Engineer: A tryptophan on a helix marks this site on holo-ACP synthase from Micrococcales, with charged residues and a largely hydrophobic loop nearby. The binder is a nanobody.

The target sequence is: MILRNGVDIVDLTDLQRRMDRSQNDLLAAFLTKAEQDYVNGRVDRAGTRWAAKEATMKSLGLGLDVIGPHDVEVVDNGGAPGLILHGGAIRRARELNLTIWTLSLSHTPQFAIASVVAFGESHA

The starting nanobody is: QVQLQESGGGLVQPGGSLRLSCAASGTDFMFRAMGWYRQAPGKERELVASISSSGSTNYAESVEGRFTISRDNVKNTLYLQMNSLKPEDTAMYYCRDSNSGSWGQGTQVTVSS

Here is the predicted structure of the unmutated complex.
Amino acid sequence: MILRNGVDIVDLTDLQRRMDRSQNDLLAAFLTKAEQDYVNGRVDRAGTRWAAKEATMKSLGLGLDVIGPHDVEVVDNGGAPGLILHGGAIRRARELNLTIWTLSLSHTPQFAIASVVAFGESHA
Amino acid sequence: QVQLQESGGGLVQPGGSLRLSCAASGTDFMFRAMGWYRQAPGKERELVASISSSGSTNYAESVEGRFTISRDNVKNTLYLQMNSLKPEDTAMYYCRDSNSGSWGQGTQVTVSS
């Protein structure tokens, strides 16, 4: 069995300042269109998405391709966050035989955090 | 949209050091995950180091402990510090982000006495 995890924390005060200067370009740089719609300019939502992407990339480590923030998409399943992997991220997850993903998000006014655990059966 | 230009390669003796640079243009560099690839003659390109937007690094086993990837988000520059170079490190080195389209020219590293 394979078990991987990742955690990341984001400074929301810093992220808010950056968003105040160039929000549209900033958010498009790391969020998918669906994520941008969900975030709707809220720094707490942007921060938890950034943390989730970083935590997921940490859990995957080095593969054949650079894994970027658009390769990891956070979805809202009626209040329970989930992940959709694309591009280099899904290819790396397949290399590691990771099939089950769980994500938890939290924030204060100052910080957002994401915790990712991924699990898979041993490969034949 | 992001344009990447590699530099810093050269000829070096075994055990030597080189520092590669990758100059990037564009305002979103700080949010991109970046990596260094290399391609030796007759081999496929391989990713040898990556760095996330937050500064988290990963390395191929063959270079871990010898190579250090870093980024300067003020200068929009990615670096690869290569120490304790070996003949098997001889390759063309390329930088890329996760969304790069075509490959640039790269920078040649040759480790030979």
């Amino acid at each position: 069995m394979i078990l991987r995890n990742g955690v990341d924390i984001v400074d929301l005060t810093d992220l808010q300042r950056r968003m105040d200067r160039s929000q549209n370009d900033l958010l498009a740089a790391f969020l998918t269109k669906a994520e941008q719609d969900y975030v709707n300019g809220r720094v707490d939502r942007a921060g938890t998405r950034w943390a989730a992407k970083e935590a997921t990339m940490k859990s995957l480590g080095l593969g054949l391709d650079v894994i970027g923030p658009h390769d990891v998409e956070v979805v809202d399943n009626g209040g329970a966050p989930g992940l959709i992997l694309h591009g280099g991220a899904i290819r790396r997850a397949r290399e590691l035989n990771l099939t089950i993903w769980t994500l938890s998000l939290s924030h204060t006014p100052q910080f957002a955090i994401a915790s990712v655990v991924a699990f898979g059966e041993s490969h034949a | 949209q992001v344009q990447l230009q590699e530099s810093g390669g050269g000829l070096v003796q075994p055990g030597g050091s080189l520092r590669l640079s990758c100059a990037a243009s564009g305002t979103d560099f700080m949010f991109r995950a970046m990596g260094w690839y290399r391609q030796a003659p007759g081999k496929e390109r391989e990713l040898v180091a990556s760095i996330s937007s937050s500064g988290s690094t990963n390395y191929a086993e063959s270079v871990e402990g010898r190579f250090t990837i870093s980024r300067d988000n003020v200068k929009n520059t990615l670096y690869l510090q290569m120490n304790s170079l070996k003949p098997e490190d001889t390759a063309m080195y390329y930088c890329r982000d996760s969304n790069s389209g075509s490959w640039g020219q790269g920078t040649q590293v040759t480790v030979s006495s």

Analyst: Every structure here, and every gain, loss or tie, is computed rather than measured. Each candidate is compared with the parent, the best design so far.

Engineer: Does Ser98Thr, in CDR3, retain, exceed or fall short of the parent's binding?

Analyst: It is predicted to fall far short. The serine rests against target Val66, and with threonine no reliable complex emerges. There may be too little room for the extra methyl group.

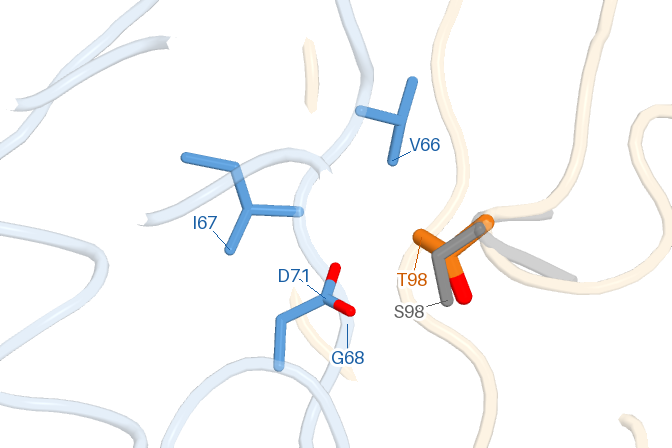
Ser98Thr, with the old side chain gray, the new one orange, and target Val66, Ile67, Gly68 and Asp71 blue. Throughout, dashed lines are the polar contacts of just the one model drawn; only those that persist from model to model count as bonds in the text.

Engineer: How would you categorise Ser54Lys in CDR2: affinity-enhancing, reducing or neutral?

Analyst: Affinity-enhancing in the prediction, so it becomes the parent. Lysine gives up serine's side-chain hydrogen bond to target Glu54 but keeps the backbone one. Its longer chain lies against target Trp50, forms a salt bridge with Asp8 and hydrogen-bonds to the Ile9 backbone, which probably outweighs the loss. Binder Asp28 also gains contact with target Ala29.

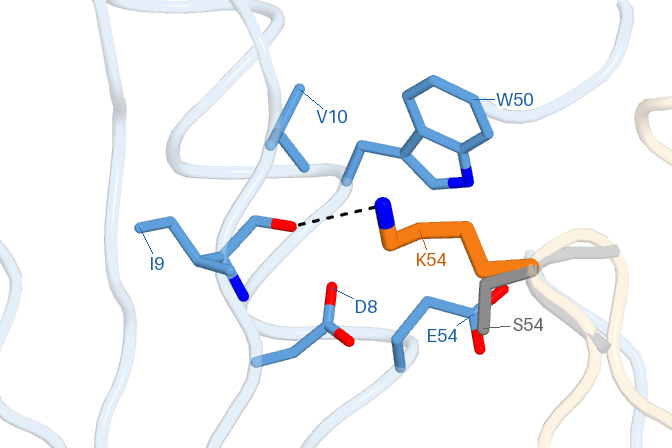
Ser54Lys with target Asp8, Ile9, Trp50 and Glu54.

Engineer: Would Ser53Gln, next door, hurt the binder's grip?

Analyst: No, predicted binding holds steady. Serine's hydrogen bonds to target Trp50 and Glu54 give way to packing against Trp50 and Pro69, and binder Asp28 leaves target Ala29. The trade seems even, and the parent stays.

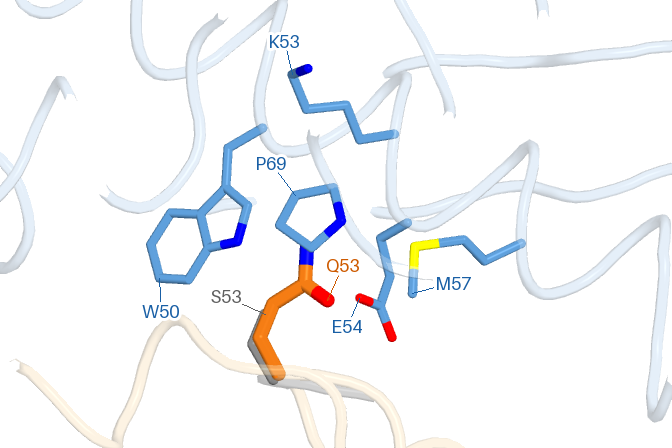
Ser53Gln with target Trp50, Glu54 and Pro69.

Engineer: Does Ser56Tyr, also in CDR2, compromise binding?

Analyst: No, it is a predicted improvement, and it carries forward. Both residues contact target Lys58, but an aromatic ring plausibly covers more of the lysine's hydrocarbon stem.

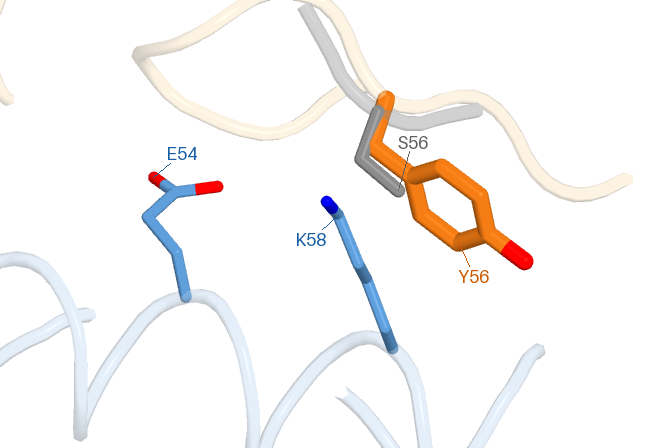
Ser56Tyr with target Glu54 and Lys58.

Engineer: What verdict would you give Lys54Gly?

Analyst: Unfavourable; computed binding goes down. Glycine keeps the backbone hydrogen bond to target Glu54 but loses the Asp8 salt bridge, the Ile9 bond and the side-chain packing. Nothing appears to replace them, and the parent keeps lysine.

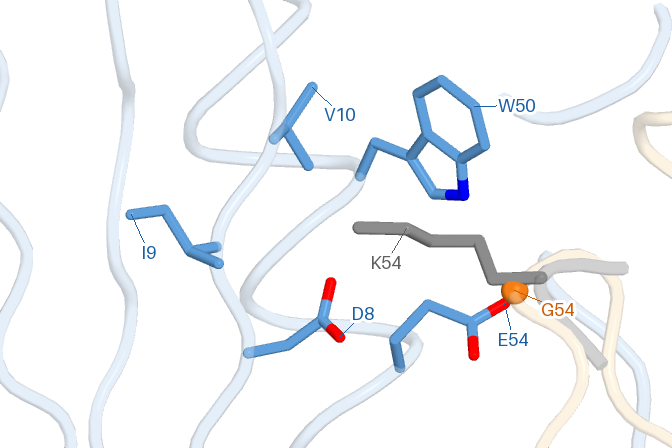
Lys54Gly with target Asp8, Ile9, Trp50 and Glu54.

Engineer: If Phe31Tyr goes into CDR1, is the complex more or less stable?

Analyst: About equally stable, as modelled. Either ring sits among target Leu26, Ala29, Phe30 and Trp50. The hydroxyl adds no hydrogen bond to this hydrophobic patch, and phenylalanine stays.

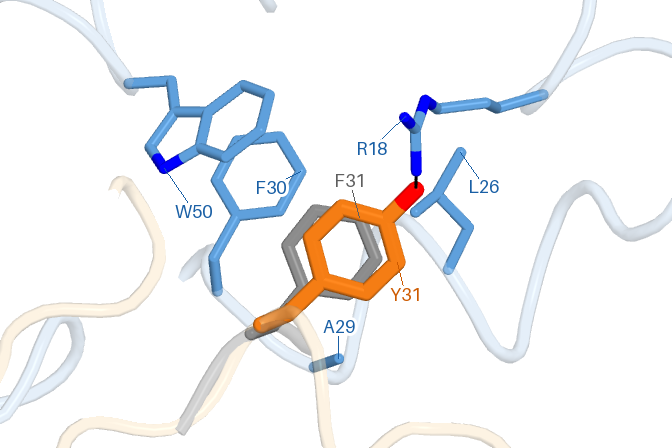
Phe31Tyr with target Leu26, Ala29, Phe30 and Trp50.

Engineer: Does Ser98Glu match, exceed or fall short of the parent?

Analyst: Its predicted binding falls far short. Serine's contact with target Val66 gives way to a complex that cannot be placed with confidence. As with threonine, size may be the trouble, perhaps worsened by a charge beside a hydrophobic loop.

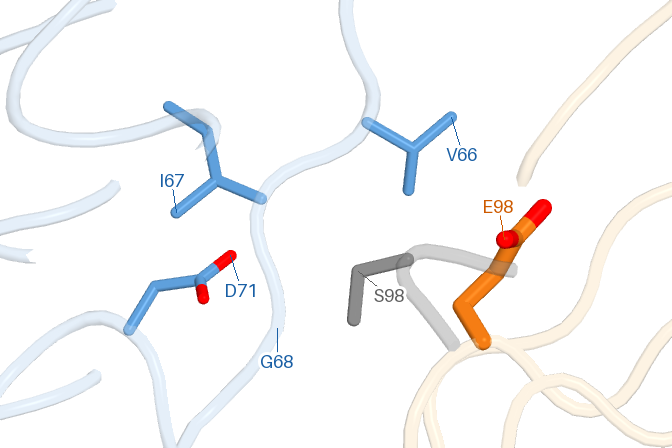
Ser98Glu with target Val66, Ile67, Gly68 and Asp71.

Engineer: Categorise Ser53Gln together with Lys54Gly: enhancing, reducing or neutral?

Analyst: Predicted to enhance affinity, and this candidate is the new parent. Glutamine now lies against target Trp50, Glu54, Met57 and Pro69 and hydrogen-bonds to Glu54. Glycine keeps only its backbone bond to that glutamate, and binder Ser98 eases off target Val66. Separately, the glutamine is neutral, albeit before Tyr56 arrives, and the glycine is harmful. Removing the lysine may free the loop to seat glutamine more fully.

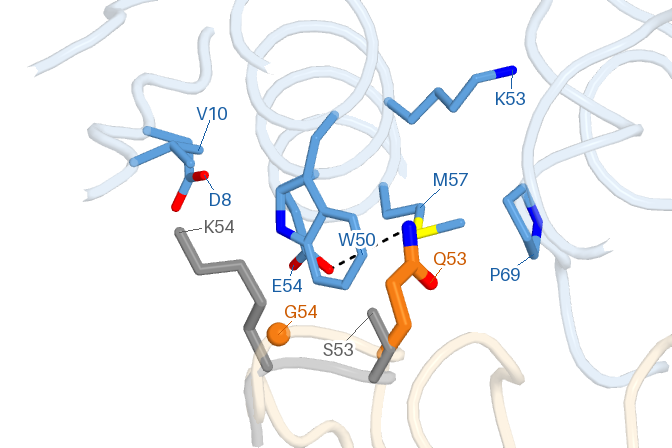
Ser53Gln and Lys54Gly with target Asp8, Trp50, Glu54, Met57 and Pro69.

Engineer: Would Gln53Ser with Asn58Glu, both in CDR2, hurt the grip?

Analyst: Yes, they are expected to weaken it greatly. Serine only grazes target Trp50 and Glu54, losing glutamine's packing and hydrogen bond, while the new glutamate keeps asparagine's contacts with target Gly61 and Leu62. The reversion alone recreates the weaker Lys54Gly candidate, so it likely explains some of the loss. The glutamate's share is unknown.

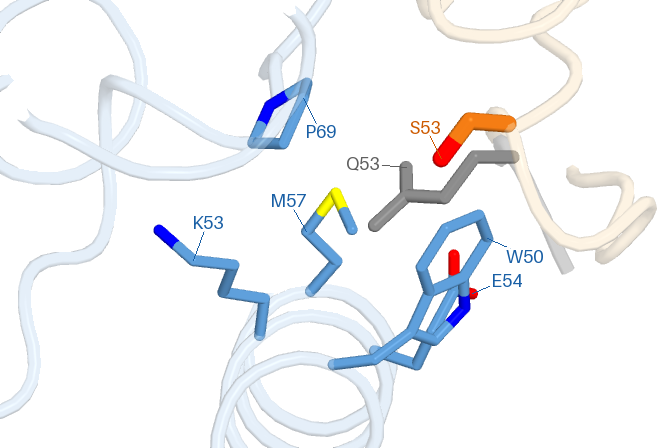
Gln53Ser with target Trp50, Glu54, Met57 and Pro69.

Engineer: Does Gly35Ile, in CDR1, compromise binding?

Analyst: Yes, severely, by the prediction. Isoleucine presses on target Val66, which glycine hardly reaches, but binder framework residues Tyr37 and Leu47 lose that valine, including Tyr37's hydrogen bond to its backbone. The added bulk seems to displace better contacts.

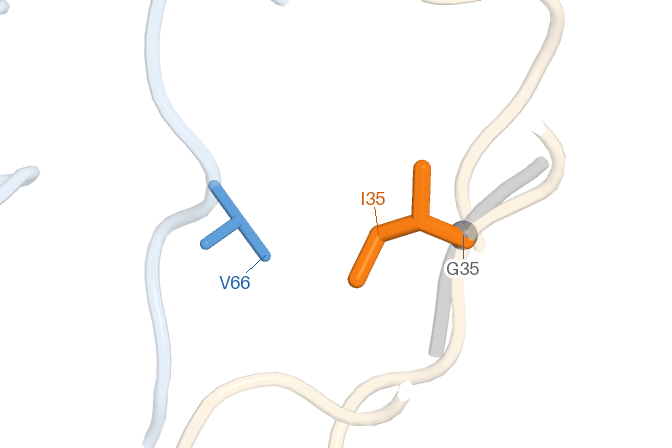
Gly35Ile with target Val66.

Engineer: What is your verdict on Ala33Met, in the same loop?

Analyst: Unfavourable; predicted binding drops sharply. Alanine just brushes the target stretch from Val66 to Pro69, and methionine yields no dependable pose. Light contact here may mean a gap too narrow for a long side chain.

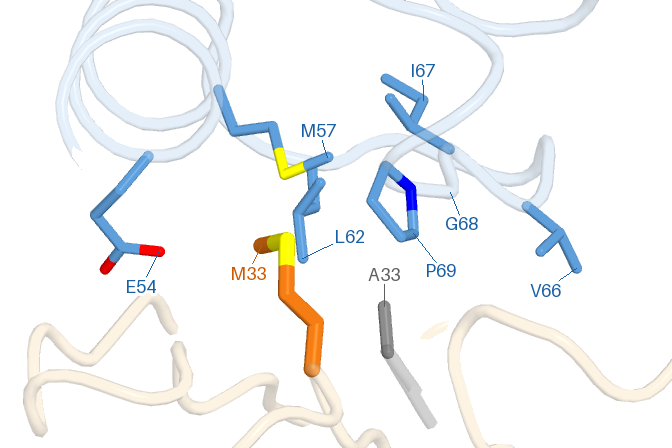
Ala33Met with target Val66, Ile67, Gly68 and Pro69.

Engineer: With Met30Glu in CDR1, would the complex be more or less stable?

Analyst: About as stable, in the model. Methionine's packing against target Arg18 is exchanged for a salt bridge with Arg21, while binder Phe31 picks up Arg18. These changes apparently balance, and the parent keeps methionine.

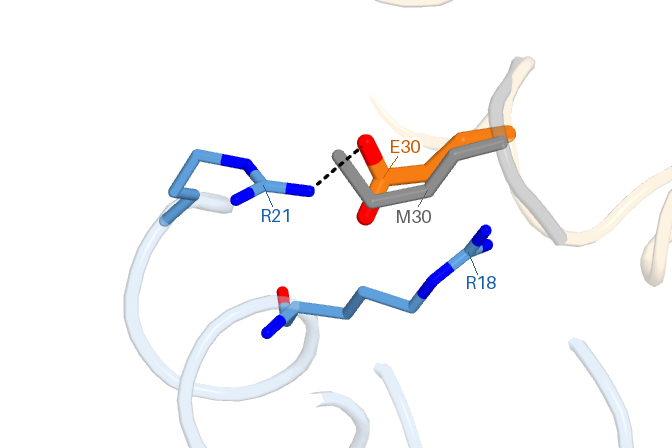
Met30Glu with target Arg18 and Arg21.

Engineer: Does Ser50Arg in CDR2, paired with Ser98Val, retain, exceed or fall short of the parent's binding?

Analyst: It is computed to fall far short. Binder Ser50 skims target Leu62, Ser98 skims Val66 through Pro69, and the candidate has no convincing docked arrangement. Both substitutions add bulk near that loop, so crowding is plausible, but neither can be singled out.

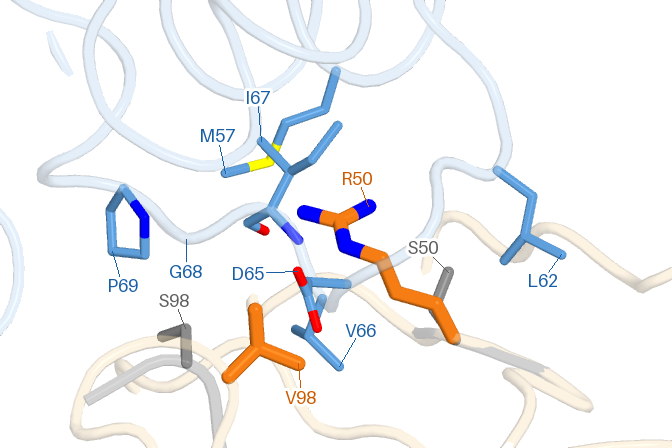
Ser50Arg and Ser98Val laid onto the parent's pose, with target Leu62, Asp65, Val66 and Pro69.

Engineer: Is Phe31Leu with Ser52Asn affinity-enhancing, reducing or neutral?

Analyst: Strongly affinity-reducing, as predicted. In the parent, Phe31 fills the target's hydrophobic patch and CDR2's Ser52 hydrogen-bonds to target Glu54. The candidate's placement is too uncertain to read. Losing the ring, altering the hydrogen-bond geometry, or both could be responsible.

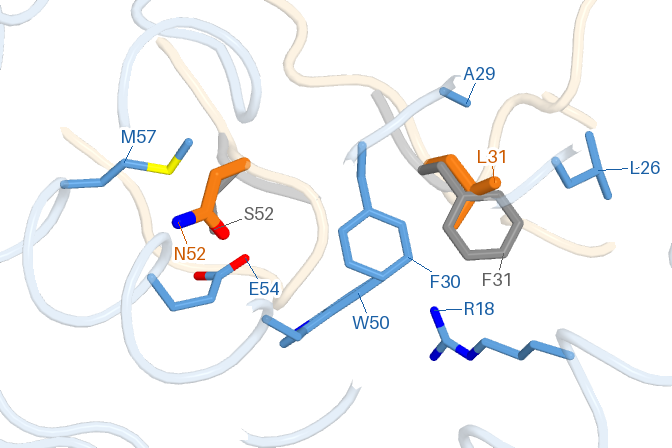
Phe31Leu and Ser52Asn laid onto the parent's pose, with target Leu26, Phe30, Trp50 and Glu54.

Engineer: Would Gln53Val hurt the binder's hold?

Analyst: Yes, modelled binding is much weaker. Valine still touches target Trp50 and Pro69 but loses Met57 and Glu54, hydrogen bond included. CDR1 also loosens: binder Asp28, Met30 and Phe31 lose target Ala29, Arg18 and Phe30, respectively. In this parent, the position seems to need both reach and a polar tip.

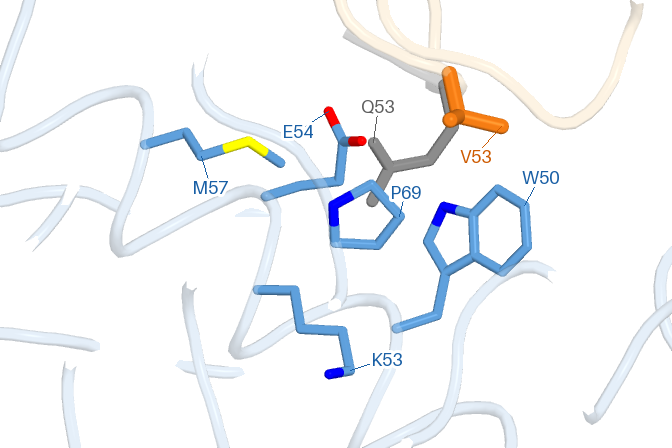
Gln53Val with target Trp50, Glu54, Met57 and Pro69.

Engineer: Does Gly35Tyr compromise binding relative to the parent?

Analyst: Yes, the predicted loss is large. Unlike glycine, tyrosine packs against target Val66 and Ile67 and hydrogen-bonds to the Ile67 backbone. However, binder Tyr37 loses its bond to Val66, Leu47 loses its contact there, and Gln53 loses its bond to target Glu54. As with isoleucine, new contacts seem to come at the expense of established ones.

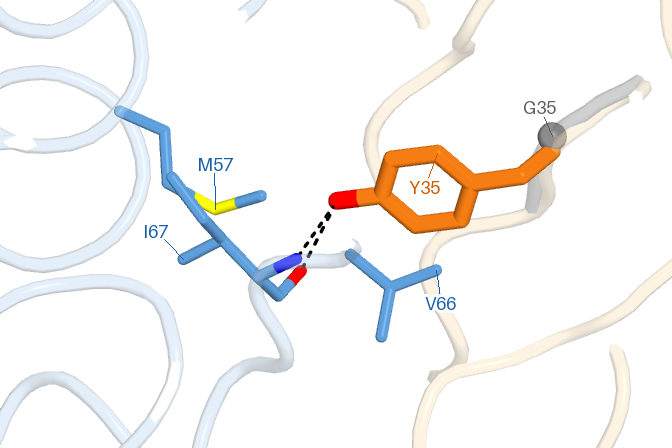
Gly35Tyr with target Met57, Val66 and Ile67.

Engineer: What verdict goes to Gly35Glu with Gly54Ser?

Analyst: Unfavourable; expected binding goes far down. The parent's Gly35 sits lightly by target Val66 and its Gly54 bonds through the backbone to target Glu54, but the candidate gives no trustworthy structure. The other results at position 35 make glutamate a suspect, though this pair cannot establish that.

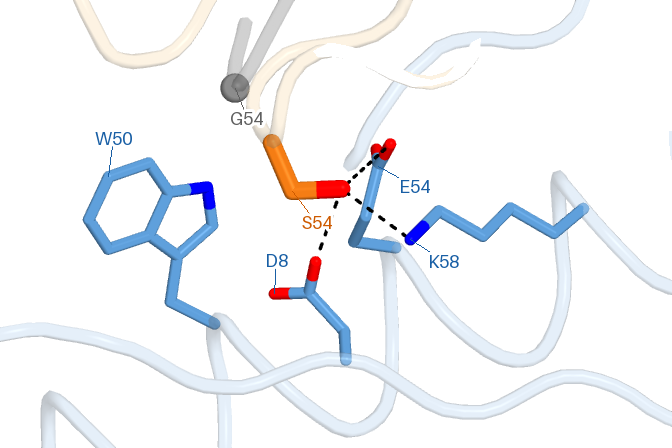
Gly54Ser with target Asp8, Trp50, Glu54 and Lys58.

Engineer: If Met34Ala in CDR1 goes in with Ser98Gly, is the complex more or less stable?

Analyst: Less stable, by the prediction. Position 34 only grazes target Val66 either way, and position 98 loses its faint contacts with Ile67 through Pro69. Further off, binder Met30 loses target Arg18, and Phe31 loses target Phe30 and Trp50. The local contacts explain little, but either substitution might alter how the loops sit.

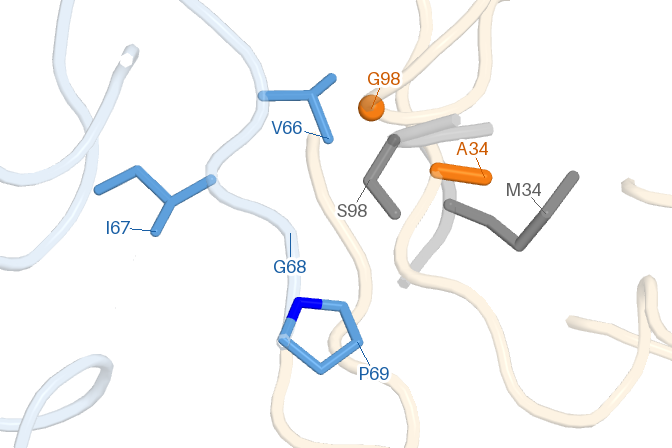
Met34Ala and Ser98Gly with target Val66, Ile67, Gly68 and Pro69.

Engineer: Which design comes out best overall?

Analyst: The one carrying Ser53Gln, Ser54Gly and Ser56Tyr relative to the start, all in CDR2. It is predicted to bind far better than the starting nanobody, with a confidently modelled interface.

Its sequence is: QVQLQESGGGLVQPGGSLRLSCAASGTDFMFRAMGWYRQAPGKERELVASISQGGYTNYAESVEGRFTISRDNVKNTLYLQMNSLKPEDTAMYYCRDSNSGSWGQGTQVTVSS

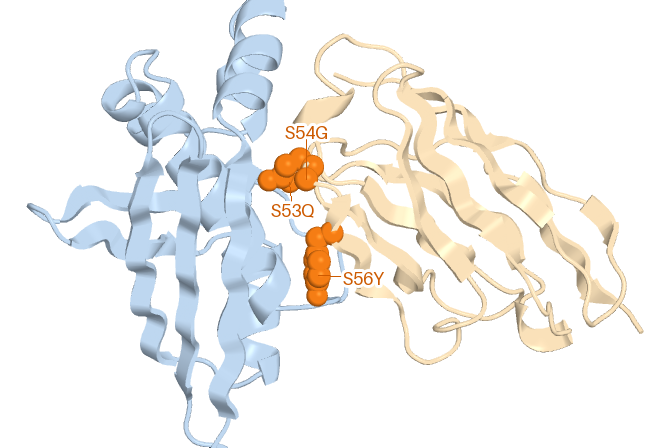
The final complex, with the target pale blue, the binder pale orange, and side chains that differ from the start as orange spheres.

Engineer: What does this target want from a binder?

Analyst: The predictions favour a CDR2 built around target Trp50 and Glu54. Binder Ser52, Gln53 and the Gly54 backbone all hydrogen-bond to that glutamate, while glutamine also reaches target Trp50, Met57 and Pro69. Binder positions 53 and 54 are best chosen together, since lysine helps beside serine but glycine does better beside glutamine. Tyrosine at 56 is favoured against target Lys58.

Elsewhere, they favour an aromatic ring at binder position 31 for the hydrophobic patch, while position 30 accepts methionine or glutamate near the target's arginines. Binder Tyr37, Leu47 and Asn58 hold the target loop from Gly61 to Val66. Beside that loop, the predictions favour keeping binder Ala33, Gly35 and Ser98 and avoiding added bulk, even where a larger side chain offers new contacts.